Researcher: A tryptophan in a loop of the target, a protein-tyrosine-phosphatase, sits where two helices of a 79-residue minibinder come to rest. What holds the pair together?

The target is: MFDSILVVCVGNICRSPTGERLLKQVLPAKKVASAGVGALVGKPADAMATDVANKHDLSLEGHVAQQLTSALCRQYDLILVMEKEHIEAVCRIAPEVRGKTMLFGRWLEQQEIADPYRKSREAFEFVYSQLEQSAQKWVQVLSR

The starting binder is: GFDMSGLTPEVREIVEEMRELIRQLPPEYQPFFERIFEKYLPDASIERVILVNQILQAHIENFDPDAFERELEERLRRQ

Predicted complex (target, then binder):
């Protein structure tokens, strides 16, 4: 039984904080956190990501970026990444977790979720939509 | 052969990924994995099949059937 999910991107400010909070909202009984393979340690969520999430009634308040480590990877049953190359980045940090590392967009036709950092609000809205649809698919799959 | 008709599409995807990984092993292990799939994966949840895949990935490079099945039984019992 999966009790814990770690959401991973690169900086831990744009994609993974939003993915974390979306999963927490739809899977409230599970432990959900996020981290980055090259995190902007100590930083809050990106301002544009925060604004877009707020528009959709999702708070990113209180987020603090943290660096992915092998110790952190071992604390979670499932690791969800944004892009296929992130699987390799996670495995370079913790080779033993490959089997529990999957795309966040796995059930949305294995869709990769591109980095919106320093791009338009429209890019951030598109990423939010991908994260939201993916989170809903995870709820459906885990409920079966 | 292992009957996949009772599995959800998502579970079937993971099973097929495991079969691709198993093809990297000597073919004399095919009957062993058929028995494993028939024993542990009928009507399997997504959580169970991901766990089996995790254990398979951990054992693939120096595969020992007895060690693999022991860990599988241990980990699945705790669920």
């Amino acid at each position: 039984m999966f009790d814990s999910i770690l959401v991973v991107c690169v900086g831990n400010i744009c994609r993974s904080p939003t993915g974390e909070r979306l999963l927490k909202q739809v899977l409230p009984a599970k432990k959900v956190a996020s981290a980055g393979v090259g995190a902007l340690v100590g930083k809050p969520a990106d301002a544009m990501a925060t604004d877009v999430a707020n528009k959709h009634d999702l708070s990113l308040e209180g987020h603090v970026a943290q660096q992915l480590t092998s110790a952190l990877c071992r604390q979670y049953d499932l690791i969800l990444v944004m892009e296929k190359e992130h699987i390799e980045a996670v495995c370079r940090i913790a080779p033993e977790v490959r089997g529990k590392t999957m795309l966040f967009g796995r059930w949305l036709e294995q869709q990769e979720i591109a980095d919106p950092y320093r791009k338009s609000r429209e890019a951030f809205e598109f990423v939010y939509s991908q994260l939201e649809q993916s989170a809903q698919k995870w709820v459906q799959v885990l409920s079966r | 052969g292992f009957d996949m008709s009772g599995l959800t599409p998502e579970v079937r995807e993971i099973v097929e990924e495991m079969r691709e990984l198993i093809r990297q092993l000597p073919p004399e292990y095919q009957p062993f994995f058929e028995r494993i799939f028939e024993k542990y994966l009928p009507d399997a949840s997504i959580e169970r099949v991901i766990l089996v895949n995790q254990i398979l990935q951990a054992h693939i490079e120096n595969f020992d059937p007895d060690a693999f099945e022991r860990e599988l039984e241990e980990r699945l019992r705790r669920q």

Modeller: All the structures and outcomes here are computed predictions about the interface, not measurements. That tryptophan is the target's W107, touched by E10 and I14 from binder helix 1 and by I46 from helix 3. Binder E10 also forms a salt bridge with target R144, while binder E13 and E17 pair with target R106. Along helix 3, binder E47, I50, Q54 and Q57 meet the target's N-terminus and its stretch from R98 to M102. Each variant is compared with the parent sequence, meaning the best design so far.

Researcher: What happens with Q54Y and L76A together?

Modeller: The modelled interface improves, and both substitutions enter the parent sequence. In helix 3, Y54 lies against target G99 and K100, as the glutamine does, but offers a broad ring. Position 76, in helix 4, has no lasting target contact either way. Binder N53 gains a hydrogen bond to the backbone of target G99, while binder E47 loses its contact with target M1 and its hydrogen bond to F2. The tyrosine is nearer the interface, but neither substitution can be credited alone.

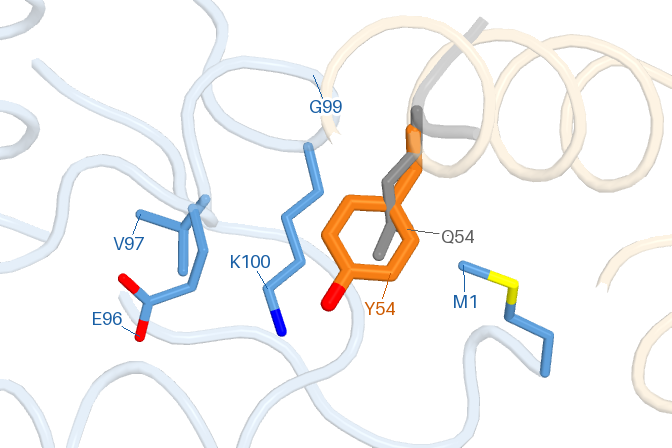
Q54Y is shown with the old side chain in gray, the new one in orange, and target M1, E96, V97, G99 and K100 in blue. Only one of the repeated predictions is pictured each time, with dashes for its possible hydrogen bonds; only those that persist from model to model count as bonds in the text.

Researcher: What about E10W, in helix 1?

Modeller: Computed binding goes down sharply. The glutamate rests against target W107 and V141 and pairs its charge with R144, whereas the tryptophan variant cannot be placed reliably. Losing the salt bridge and adding bulk are both plausible causes.

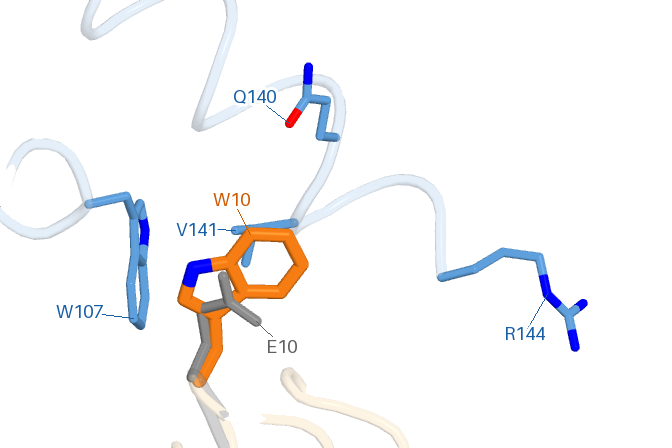
E10W is shown beside target W107, Q140, V141 and R144.

Researcher: How does E47S fare in helix 3?

Modeller: The modelled interface deteriorates, so E47 stays. In the parent sequence it touches target F2 and L142. Serine keeps F2 and hydrogen-bonds to its backbone, but no longer reaches L142. Binder I50 gains target K100, and binder Q79 loses target M1. The new hydrogen bond apparently does not make up for the lost packing.

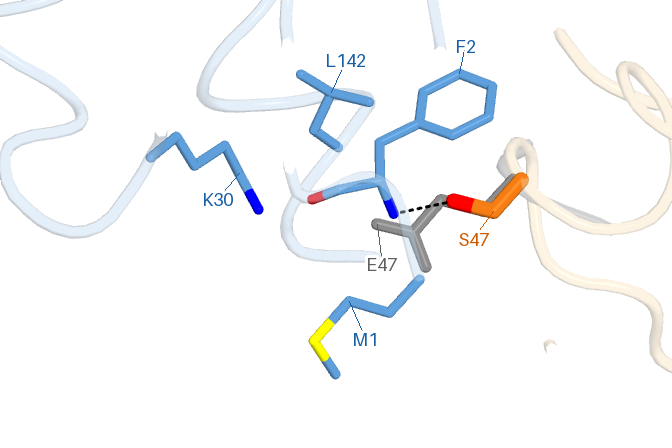
E47S appears with target M1, F2, K30 and L142.

Researcher: And E47W at the same position?

Modeller: Computed binding goes up, and W47 is carried forward. Tryptophan keeps target F2 and L142 and adds I5, D77 and L78. Its large ring probably suits this mostly hydrophobic patch, and it removes a negative charge near D77. The neighbours adjust too: binder I50 trades target F2 for L78 and K100, and binder Y54 trades target G99 for E96.

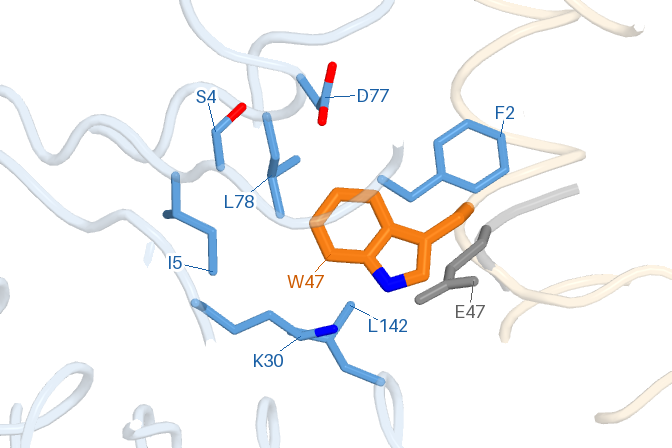
E47W is drawn among target F2, I5, D77, L78 and L142.

Researcher: What does I50Y do, one turn along the helix?

Modeller: It makes the modelled interface deteriorate severely. Isoleucine nestles against target L78, K100 and M102, while tyrosine leaves no trustworthy binding arrangement. The space may fit a compact aliphatic group better than a long ring with a polar tip.

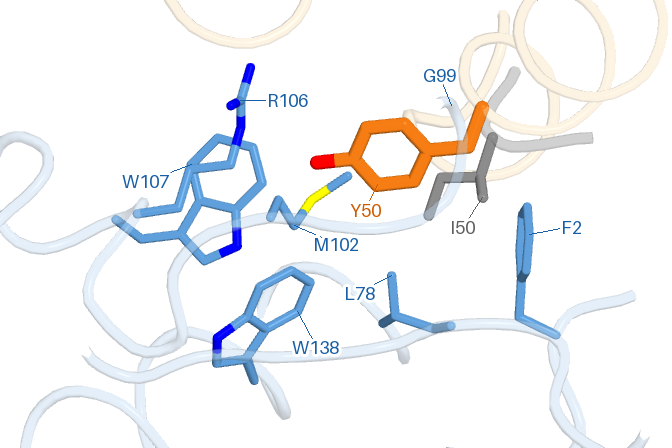
I50Y is shown near target F2, L78, M102, W107 and W138.

Researcher: What comes of N53D, also in helix 3?

Modeller: Computed binding goes down a long way. Asparagine touches target G99 and hydrogen-bonds to its backbone; with aspartate, the binder's placement is uncertain. The two are similar in shape, but aspartate is charged and lacks the amide that donates hydrogen bonds, which suggests this backbone needs a donor.

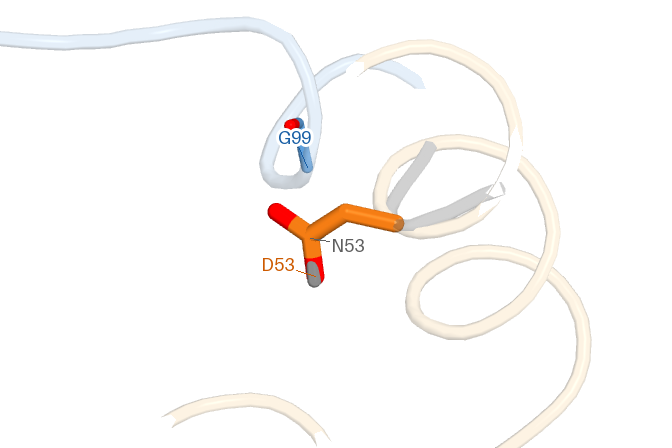
N53D is laid onto the parent sequence's pose beside target G99.

Researcher: And N53G?

Modeller: The modelled interface deteriorates greatly. Glycine only grazes target G99, and the hydrogen bond is gone. Binder I50 also loses target L78, and binder Y54 loses target E96. This again points to the amide, although glycine may loosen the helix as well.

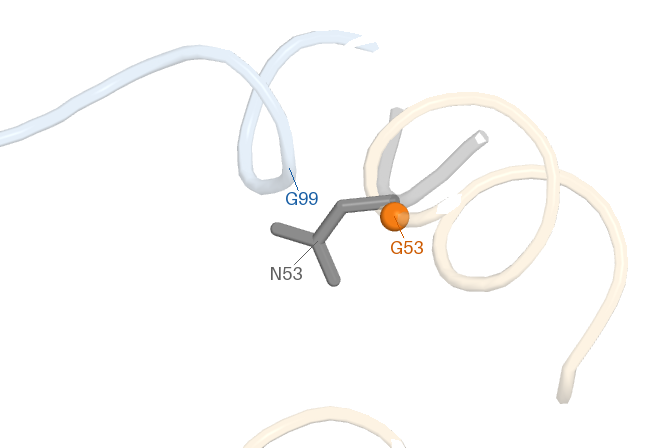
N53G is shown next to target G99.

Researcher: How does I50W compare with the parent sequence?

Modeller: Computed binding goes down steeply. Isoleucine's contacts with target L78, K100 and M102 give way to a complex too uncertain to interpret. As with tyrosine, the ring is probably too bulky for that space.

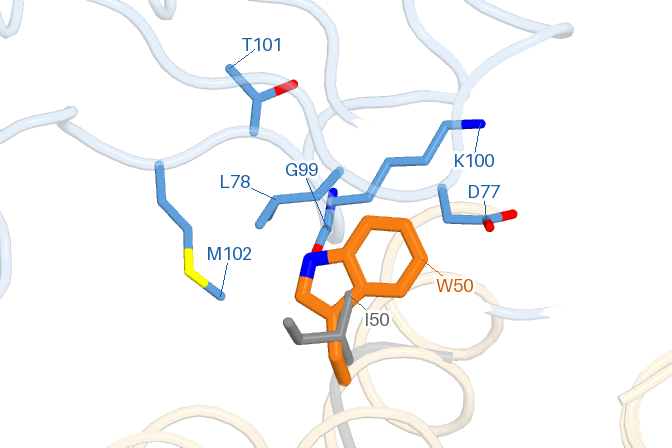
I50W is superimposed on the parent sequence's pose, with target D77, L78, K100 and M102.

Researcher: What is the effect of W47L?

Modeller: The modelled interface deteriorates badly. Tryptophan spans target F2, I5, D77, L78 and L142, but the leucine variant finds no dependable position. Hydrophobicity alone seems insufficient here, and the ring's reach and flat face may be what counts.

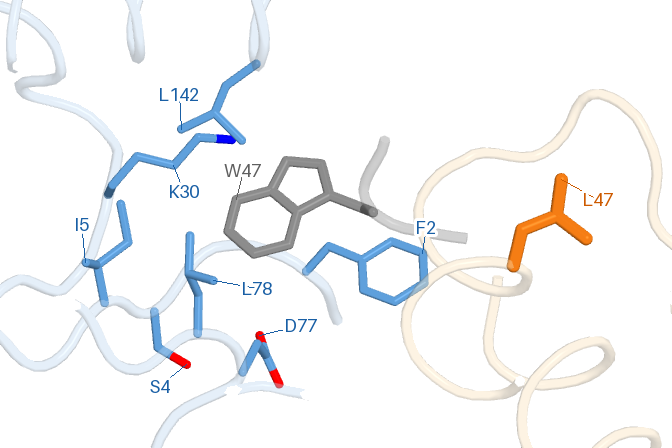
W47L is placed on the parent sequence's pose among target F2, I5, D77, L78 and L142.

Researcher: What about its neighbour, with I46W?

Modeller: Computed binding goes far down. In the parent sequence, this helix 3 isoleucine sits against V141 and L142 in a target helix. The variant has no reliable bound structure, so crowding by the larger side chain is only an inference.

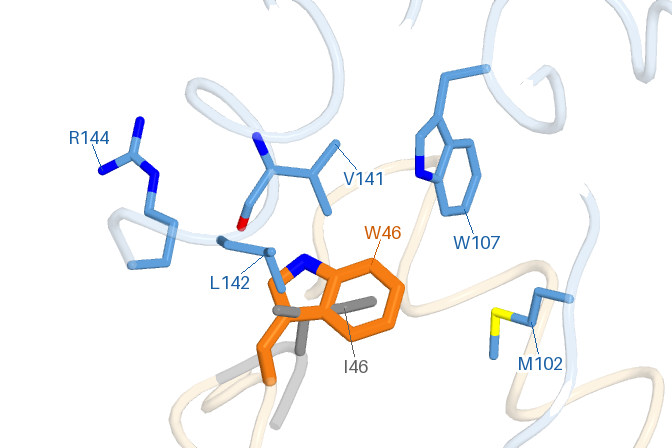
I46W appears beside target M102, W107, V141, L142 and R144.

Researcher: How does Y54R turn out?

Modeller: The modelled interface deteriorates sharply. Tyrosine lies along target E96, V97 and K100. Arginine instead touches G99 and K100, bringing its positive charge close to the lysine's. Binder W47 also loses target I5, and binder I50 loses target L78. Repulsion and the missing ring probably unsettle the packing along the helix.

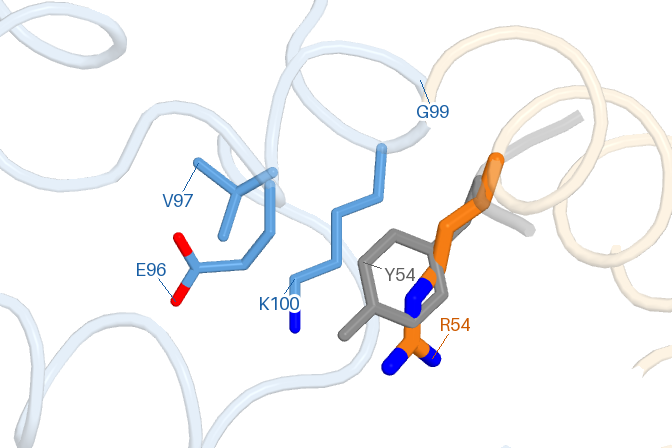
Y54R is drawn with target E96, V97, G99 and K100.

Researcher: And Q57V, further along helix 3?

Modeller: Computed binding is essentially unchanged, and the parent sequence keeps Q57. Valine touches target R98 and G99 just as glutamine does, although binder Y54 loses target E96. This contact does not appear to depend on the amide.

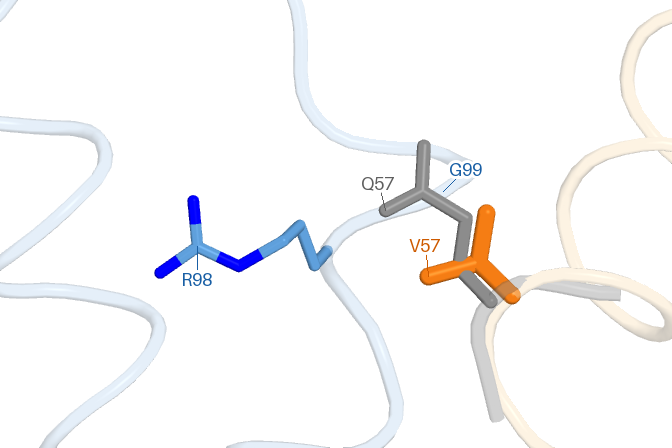
Q57V is shown against target R98 and G99.

Researcher: What does A58K do next door?

Modeller: The modelled interface improves, so K58 joins the parent sequence. Alanine hardly reaches target E96, whereas the longer lysine rests against it. Their opposite charges may help, though no salt bridge is predicted. The gain comes even though binder W47 and Q79 both lose contact with target F2.

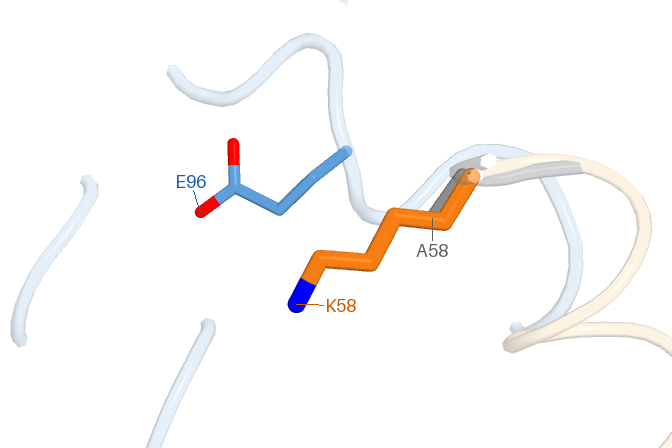
A58K is shown beside target E96.

Researcher: What happens when E10L and W47N are combined?

Modeller: Computed binding goes down heavily, and the variant cannot be positioned with any certainty. In the parent sequence, E10 touches target W107 and V141 and bridges to R144, while binder W47 covers target D3, I5, D77, L78 and L142. Leucine removes the charge and asparagine removes the ring, but their shares of the damage cannot be separated.

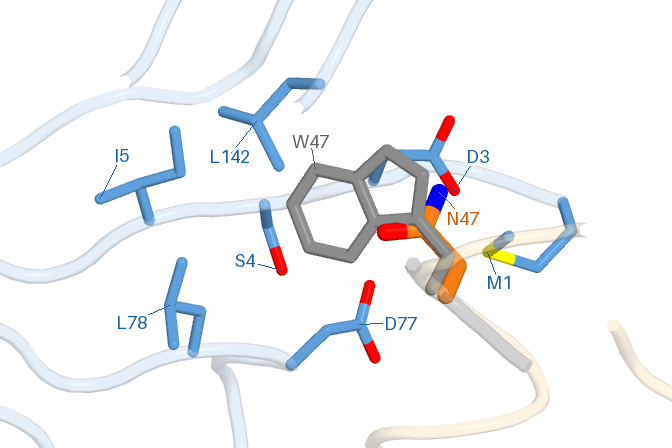
W47N is laid onto the parent sequence's pose near target D3, I5, D77, L78 and L142.

Researcher: How does I50F fare?

Modeller: The modelled interface deteriorates greatly. Phenylalanine keeps target M102 but exchanges L78 and K100 for F2, W107 and W138. Around it, binder I14 moves from target M102 to W107, binder W47 swaps target I5 for F2 and K30, and binder Y54 loses target V97. The ring finds aromatic partners, but seemingly at the cost of the surrounding fit, in keeping with the other aromatic substitutions here.

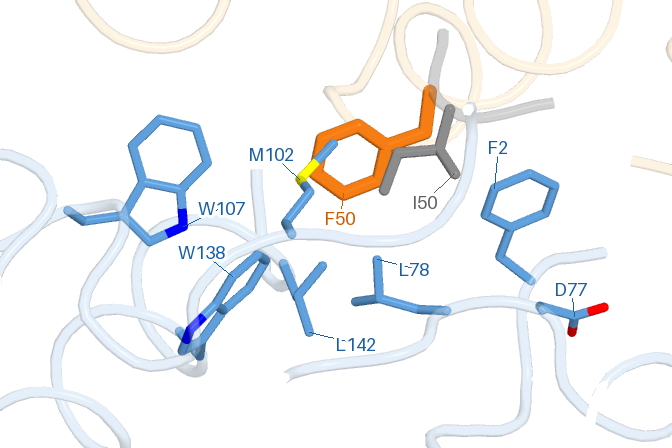
I50F is drawn among target F2, L78, M102, W107 and W138.

Researcher: And W47V?

Modeller: Computed binding goes down by a wide margin. Valine touches only target M1 and F2, giving up tryptophan's contacts with D3, I5, D77, L78 and L142. Binder T8, I14 and I50 lose target R144, M102 and L78, respectively, while binder I50, L51 and Y54 gain target F2, M1 and G99. Without the large ring, the binder appears to settle differently across the site.

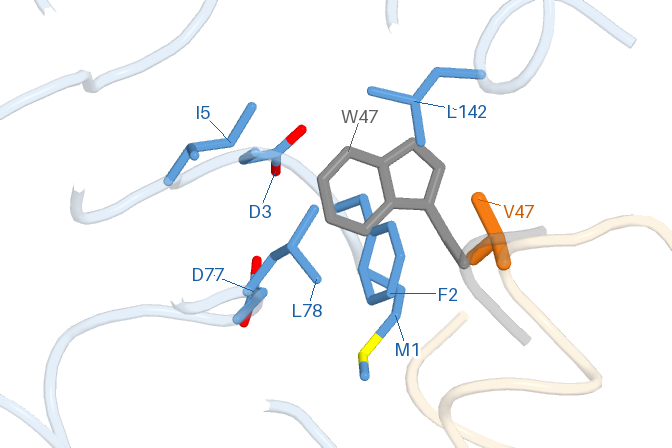
W47V is shown with target M1, F2, D3, I5, D77, L78 and L142.

Researcher: Which design is best overall?

Modeller: The one carrying E47W, Q54Y, A58K and L76A. Its modelled interface is confidently predicted and improves greatly on the start.

Its sequence is: GFDMSGLTPEVREIVEEMRELIRQLPPEYQPFFERIFEKYLPDASIWRVILVNYILQKHIENFDPDAFERELEERARRQ

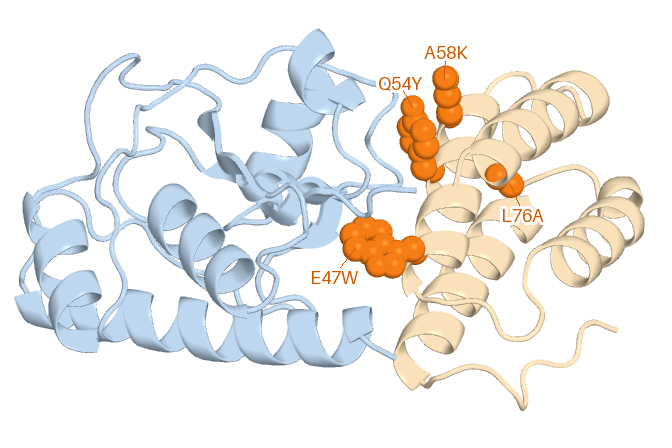
The whole final complex is shown with the target in pale blue, the binder in pale orange, and the side chains that differ from the start as orange spheres.

Researcher: So what does this target want from a binder?

Modeller: The predictions favor a helix 3 with side chains sized to each patch. Binder position 47 does best with tryptophan, spread over target I5, D77, L78 and L142, while positions 46 and 50 favor compact isoleucines. Facing the target loop from E96 to K100, they favor asparagine at binder position 53 for its backbone hydrogen bond, tyrosine over arginine at 54, and lysine at 58. Position 57 accepts glutamine or valine.

On helix 1, they favor keeping E10 opposite target R144. Binder E13 and E17 pair with target R106, though no variant tests them. The things to avoid, by these predictions, are tryptophan at binder positions 10 and 46, aromatic rings at 50, smaller replacements for the tryptophan at 47, loss of the amide at 53, and a positive charge at 54 beside target K100.